A minibinder for a phage head-tail adaptor protein

The starting design was a helical minibinder of 69 residues, modelled with its first two helices lying against a phage head-tail adaptor protein from Moraxellaceae.

Target: MARLSRNQLKTPIEILRSIATTNDYGEPVDGEPSVVSTVFCEWLPISANAAITGKVQGVNITAKLYVDIETDIQSTDKIRLIETNQTYTVASVMPVPADKKIMVLCEQK

Starting design: SDEILFERANRIFNRAKEYQREGKSADAIPLYIFATFRYLQLILDGSPNAAEIRRNLAEIRRHLKELLQ

Here is the predicted structure of the unmutated complex.
């Protein structure tokens, strides 16, 4: 049961996932990303602490969001913000079971 | 600014139309509803794009009627 209600729908995003395919030489390559799901998320300003933590780990965190705990999202996925058509790479997926949410940190390509 | 918010609402509207064309009603309907609220807020705020917004809202109403049958 999702903790976020539809009455709190704030920001529509698409979750994108690549499935490995085989090129003409039989080598595995990532296929074209496809939309796994469209969900509404709580899109939040990135804090200075999150930006600093990301830079220490060699990533440039530019977005933070929460989705429902049941959301099918993986650290290898991308996020597309429908309103801007901008794509972000997922850098961190951190469940927060007490709040029934998943915190997702992203970097922009 | 009004133009930025109008462009963003248009992107949601256009994505909903893409989903409807692909037969993905479950994805299209919530995006049409979201775009409707964004467009209504723009009208309430006195958007200079109000005429085009009203045309887009009429189109959304027709699409939703079809999808919710």
């Amino acid at each position: 049961m999702a903790r976020l209600s539809r009455n709190q729908l704030k920001t529509p995003i698409e979750i994108l996932r690549s499935i490995a395919t085989t090129n003409d030489y039989g080598e595995p390559v990532d296929g074209e990303p496809s939309v796994v799901s469209t969900v509404f998320c709580e899109w939040l300003p990135i804090s200075a602490n999150a930006a600093i933590t990301g830079k220490v780990q060699g990533v440039n965190i530019t977005a933070k969001l929460y989705v429902d705990i049941e959301t099918d999202i993986q650290s290898t996925d991308k996020i597309r913000l429908i309103e801007t058509n901008q794509t972000y790479t997922v850098a961190s997926v951190m469940p927060v079971p007490a709040d029934k949410k998943i915190m997702v940190l992203c970097e922009q390509k | 600014s009004d133009e930025i918010l109008f462009e963003r609402a248009n992107r949601i509207f256009n994505r909903a139309k893409e989903y409807q064309r692909e037969g993905k009603s479950a994805d299209a309907i919530p995006l049409y509803i979201f775009a409707t609220f964004r467009y209504l807020q723009l009208i309430l705020d006195g958007s200079p794009n109000a005429a085009e917004i009203r045309r887009n809202l009429a189109e959304i109403r027709r699409h939703l009627k079809e999808l919710l049958q």

From the binder's first helix, Arg8, Arg11 and Ile12 gathered around the target's Ile82–Thr84 loop, while Arg15 and Tyr19 reached the strand residue Glu14. From the second, Pro30, Leu31 and Phe34 covered a hydrophobic patch formed by the target's Pro12, Phe40 and Ile82, and Arg38 paired with its Glu83.

Every structure and every change in binding here was computed, and none was measured. Each mutant was built from, and compared with, the best design so far, called the current lead.

1. The first mutant changed arginine 15 to tyrosine. This arginine had formed a salt bridge with the target's Glu14, hydrogen-bonded to Asn85 and rested on Ile82, close to the like charge of Arg80. The result was a large predicted loss, with no reliable binding pose. A rigid aromatic ring may have fitted poorly where a flexible chain had lain.

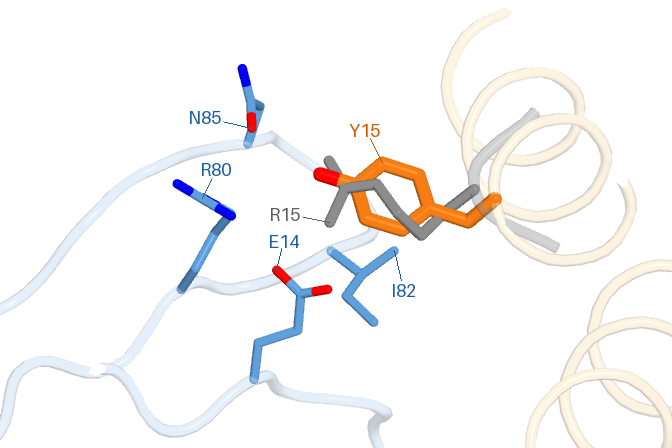
Arginine 15 to tyrosine, with the old side chain gray, the new one orange, and the target's Glu14, Arg80, Ile82 and Asn85 blue. Only one of the repeated predictions is pictured each time, with dashes for its possible hydrogen bonds; the description keeps to bonds found in a majority of the models.

2. Next came arginine 11 to lysine, arginine 15 to phenylalanine and tyrosine 19 to arginine. Arg11 had hydrogen-bonded to the backbone of the target's Glu83, Arg15 had paired with Glu14, and Tyr19 had hydrogen-bonded to Glu14 and Thr38. Predicted binding fell sharply, and the placement became uncertain. A ring at position 15 was again a suspect, though not an isolated one.

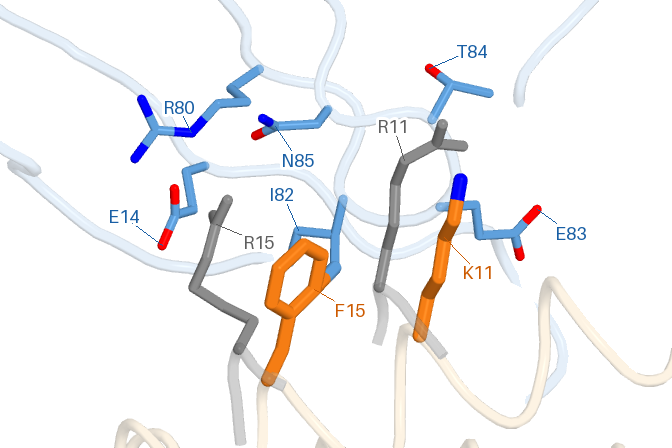
Arginine 15 to phenylalanine and arginine 11 to lysine, near the target's Glu14 and Ile82–Asn85.

3. This mutant combined isoleucine 12 to aspartate, tyrosine 19 to phenylalanine and arginine 38 to asparagine. Ile12 had leaned on the target's Ile82 and Glu83, Tyr19 had bonded to Glu14 and Thr38, and Arg38 had paired with Glu83. A large predicted loss followed, without a dependable pose. Adding an acid near Glu83 while removing its positive partner may have been costly.

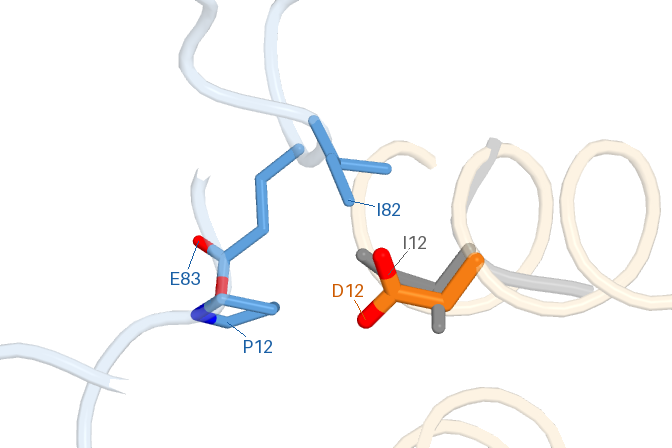
Isoleucine 12 to aspartate, overlaid on the lead's pose beside the target's Pro12, Ile82 and Glu83.

4. Arginine 15 to glutamate came with proline 30 to phenylalanine and phenylalanine 34 to methionine. The arginine had paired with the target's Glu14, and the other two had touched Phe40. The predicted loss was large, and no clear pose emerged. Repulsion from Glu14 or a reshaped hydrophobic face could have been responsible.

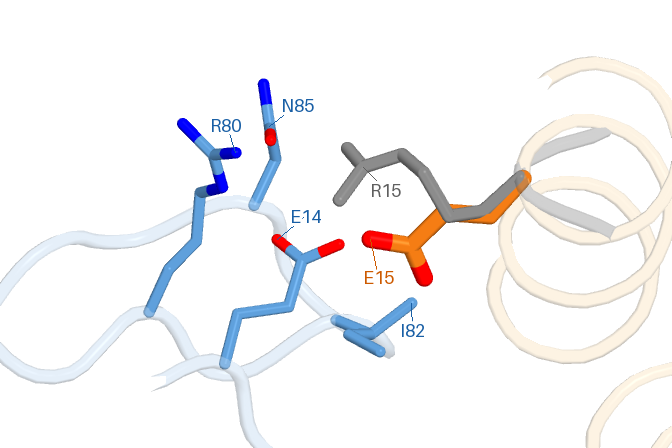
Arginine 15 to glutamate, overlaid on the lead's pose near the target's Glu14, Arg80 and Ile82.

5. A single substitution took isoleucine 12 to lysine, where the binder met the target's Ile82 and Glu83. It brought a large predicted loss and left the pose unresolved. Although lysine might have paired with Glu83, the site apparently preferred a nonpolar group against Ile82.

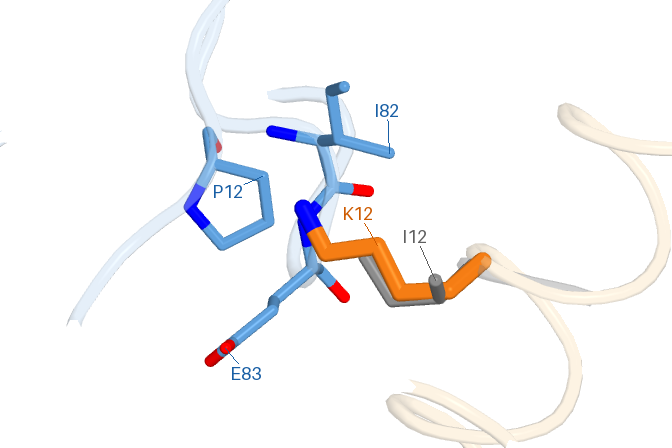
Isoleucine 12 to lysine, overlaid on the lead's pose beside the target's Ile82 and Glu83.

6. Here the substitutions were lysine 17 to arginine, lysine 24 to aspartate and phenylalanine 34 to alanine. Neither lysine had made lasting contact, whereas Phe34 had lain against the target's Pro12, Phe40 and Glu83. The mutant showed a large predicted loss and could not be placed reliably. Removing the ring was the likeliest cause, since alanine would leave much of that surface uncovered.

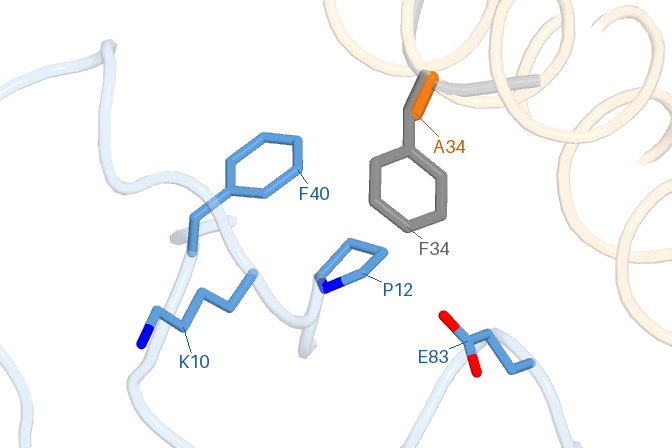
Phenylalanine 34 to alanine, overlaid on the lead's pose by the target's Pro12, Phe40 and Glu83.

7. Proline 30 to valine altered a second-helix residue that had rested on the target's Phe40. The predicted loss was large, with no trustworthy pose. Both residues are small and nonpolar, so proline's particular shape, or its effect on the helix backbone, probably mattered.

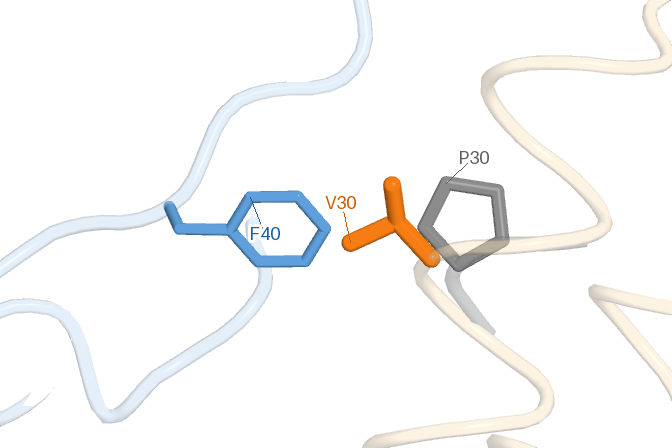
Proline 30 to valine, beside the target's Phe40.

8. Tyrosine 19 to isoleucine removed the hydroxyl that had bonded to the target's Glu14 and Thr38. Predicted binding was essentially unchanged, and the lead stayed. Ile19 only grazed Glu14, the binder's Arg15 lost its bond to Asn85, and its Phe37 gained contact with the target's Leu9. The tyrosine's bonds were apparently dispensable, or the new packing offset them.

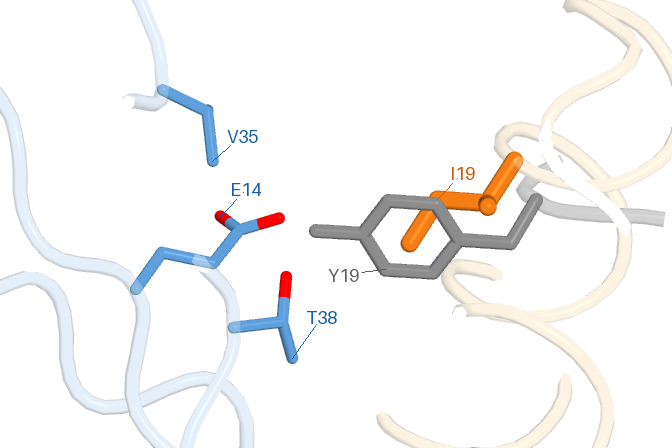
Tyrosine 19 to isoleucine, near the target's Glu14, Val35 and Thr38.

9. Leucine 31 to glutamate replaced a side chain nestled against the target's Pro12 and Ile82. Out came a large predicted loss, with no settled pose. Burying a carboxylate there would probably strip away its water without offering a polar partner.

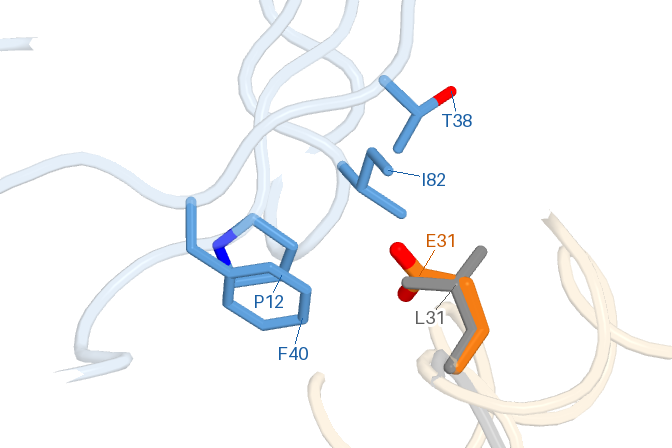
Leucine 31 to glutamate, overlaid on the lead's pose by the target's Pro12, Phe40 and Ile82.

10. This mutant carried arginine 11 to glutamine, phenylalanine 34 to histidine and arginine 38 to serine. All three originals had touched the target's Glu83, and Phe34 had also covered Pro12 and Phe40. The predicted loss was large and the pose indeterminate. Removing positive charge near Glu83 and making the ring more polar could each have contributed.

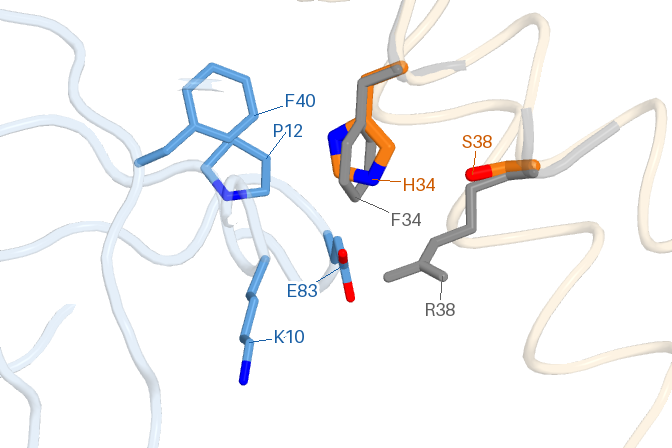
Phenylalanine 34 to histidine and arginine 38 to serine, overlaid on the lead's pose by the target's Pro12, Phe40 and Glu83.

11. Arginine 8 to isoleucine, arginine 11 to asparagine and phenylalanine 34 to tryptophan came together. The arginines had lain along the target's Glu83, with Phe34 between it and the hydrophobic patch. This gave a clear predicted loss, though milder than the earlier ones, and no reliable pose. Shorter side chains may have missed the loop, or tryptophan may have crowded the patch.

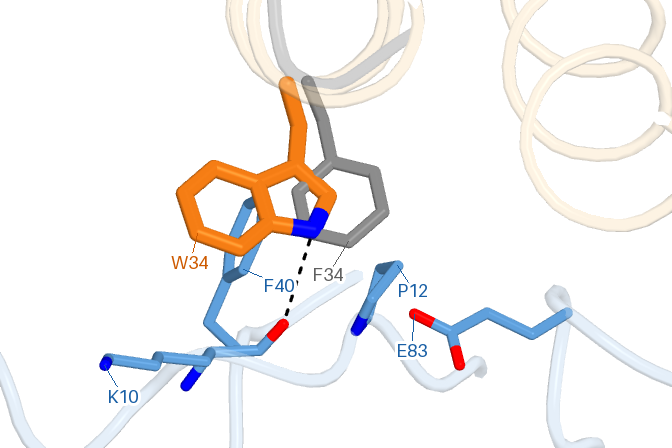
Phenylalanine 34 to tryptophan, among the target's Lys10, Pro12, Phe40 and Glu83.

12. The next set was arginine 8 to histidine, leucine 31 to methionine and arginine 38 to glutamine. Both arginines had contacted the target's Glu83, and Leu31 had touched Pro12 and Ile82. Modelled binding suffered a large loss, and no convincing pose remained. Methionine kept the nonpolar character, so the missing salt bridge was a plausible but unproven cause.

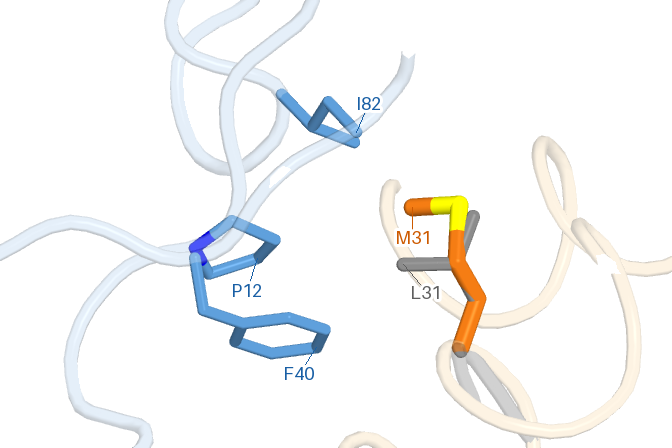
Leucine 31 to methionine, overlaid on the lead's pose by the target's Pro12, Phe40 and Ile82.

13. Arginine 15 to valine returned to the residue that had engaged the target's Glu14, Ile82 and Asn85 near Arg80. There was no appreciable predicted change, and the lead was kept. Val15 retained only the contact with Ile82, while the binder's Tyr19 settled against the target's Thr38. The salt bridge thus seemed optional, perhaps because repulsion from Arg80 left with it. Tyrosine's earlier loss more likely reflected its bulk.

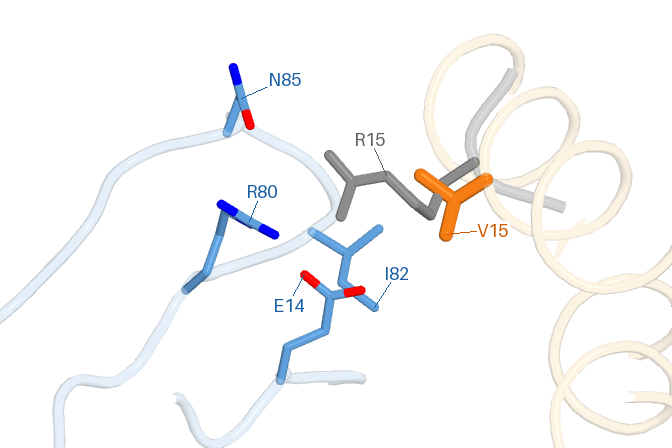
Arginine 15 to valine, near the target's Glu14, Arg80, Ile82 and Asn85.

14. Arginine 11 to isoleucine was joined by leucine 31 to asparagine and arginine 38 to leucine. The arginines had held the backbone and side chain of the target's Glu83, and Leu31 had met Pro12 and Ile82. A large predicted loss resulted, with the placement unclear. The likely trouble was mismatched chemistry, with greasy groups facing an acid and an amide facing a hydrophobic patch.

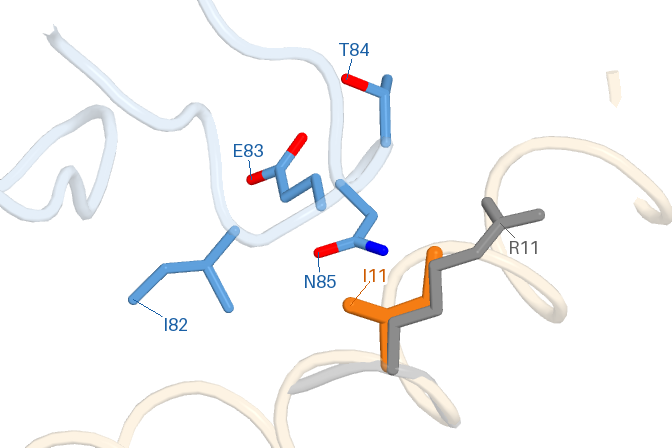
Arginine 11 to isoleucine, overlaid on the lead's pose along the target's Ile82–Asn85.

15. This mutant made arginine 11 to lysine, leucine 31 to tyrosine and phenylalanine 34 to tryptophan. Arg11 had bonded to the target's Glu83 backbone, and the other two had shared Pro12. The predicted loss was large, again without a credible pose. Enlarging neighboring side chains together may have overfilled the patch.

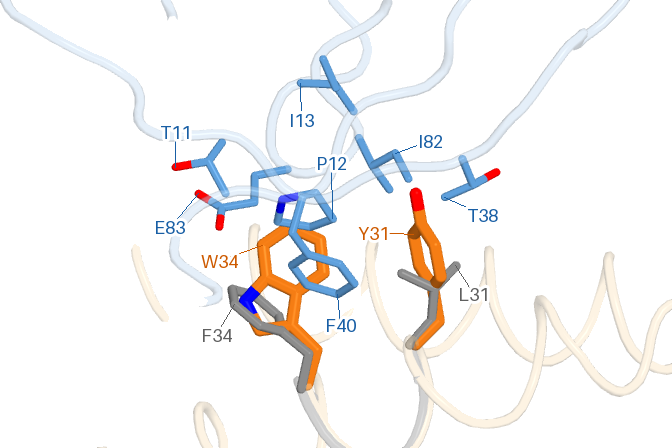
Phenylalanine 34 to tryptophan and leucine 31 to tyrosine, overlaid on the lead's pose by the target's Pro12, Phe40 and Ile82.

16. Aspartate 27 to threonine changed a residue early in the second helix that had only brushed the target's Thr38. It produced a large predicted gain and became the current lead. Thr27 now sat against Thr38, although the binder's Arg15 lost its bond to Asn85 and its Leu31 slipped off Ile82. A neutral side chain with a methyl group was probably easier to bury there than a carboxylate.

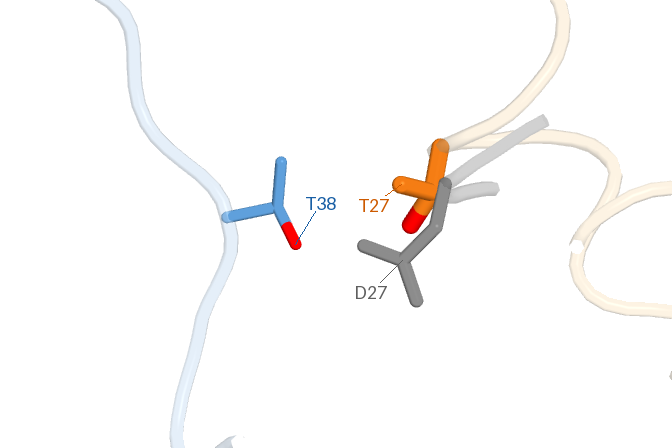
Aspartate 27 to threonine, beside the target's Thr38.

17. With Thr27 in place, the substitutions were arginine 11 to glutamine, arginine 15 to glutamate and phenylalanine 34 to asparagine. The originals had engaged, respectively, the target's Glu83, its Glu14, and its Pro12 and Phe40. The outcome was a large predicted loss, with no secure pose. An acid facing Glu14 and an amide on the hydrophobic patch were both likely liabilities.

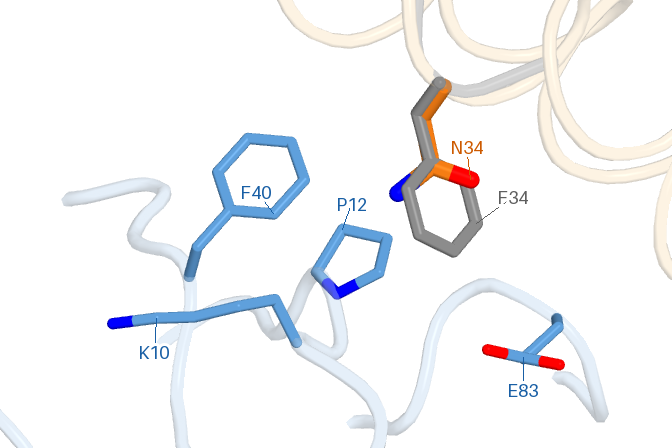
Phenylalanine 34 to asparagine, overlaid on the lead's pose by the target's Pro12 and Phe40.

18. Asparagine 10 to threonine, isoleucine 12 to valine and serine 25 to alanine were tried together. Only Ile12 had consistently touched the target, at Ile82 and Glu83. A clear predicted gain made this the current lead. Val12 kept those contacts, the binder's Leu31 regained the target's Ile82, and Thr10 and Ala25 stayed off the interface. Valine may have allowed a closer fit, or alanine may have steadied the helix, but the contributions could not be separated.

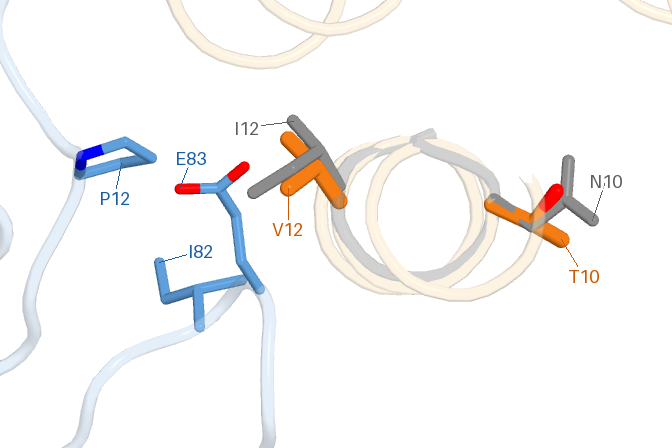
Isoleucine 12 to valine and asparagine 10 to threonine, with the target's Pro12, Ile82 and Glu83.

19. Isoleucine 33 to arginine altered a second-helix residue with no persistent contact with the target. It caused a large predicted loss, and the lead stayed. Arg33 made no lasting contact either, so the contacts did not explain the result. An effect on the binder's own packing was one possibility.

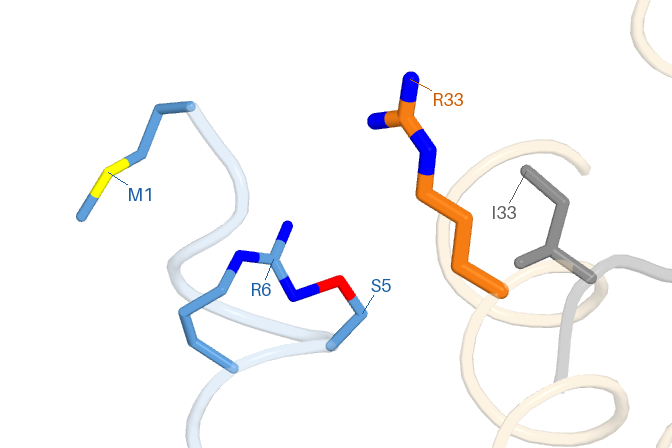
Isoleucine 33 to arginine, shown with the target's Met1, Ser5 and Arg6.

The best design overall was mutant 18, carrying Thr10, Val12, Ala25 and Thr27. It showed a large predicted gain over the start, and its interface was modelled with confidence.

Final design: SDEILFERATRVFNRAKEYQREGKAATAIPLYIFATFRYLQLILDGSPNAAEIRRNLAEIRRHLKELLQ

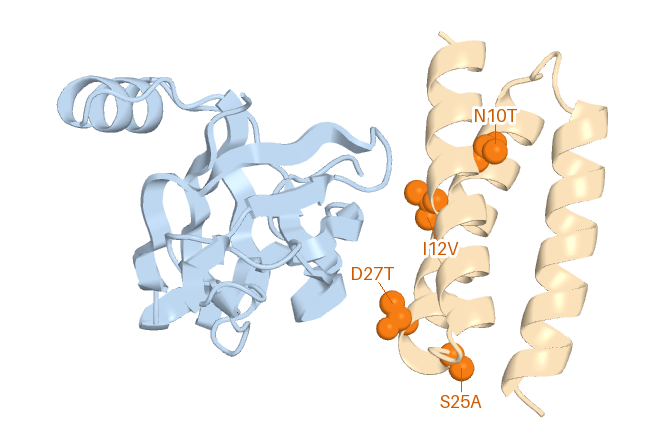
The final complex, with the target pale blue, the binder pale orange and the side chains that differ from the start as orange spheres.

Taken together, the predictions favored a closely fitted hydrophobic face over the target's Pro12, Phe40 and Ile82. The binder supplied it with Pro30, Leu31, Phe34 and a branched nonpolar residue at position 12, while Phe34 and Phe37 also reached the target's Leu9. The clearest improvement came from a small, neutral threonine at binder position 27, against the target's Thr38. The predictions also favored keeping the binder's Arg8, Arg11 and Arg38 around the target's Glu83, although these were only ever replaced in combinations. Near the target's Glu14 there was more freedom, with valine tolerated at binder position 15 and isoleucine at 19.

On the binder, the predictions argued against charge at positions 12 and 31, tyrosine at 15, valine at 30 and arginine at 33. Less directly, they discouraged an acid at 15 and any shrinking, enlarging or added polarity of the ring at 34.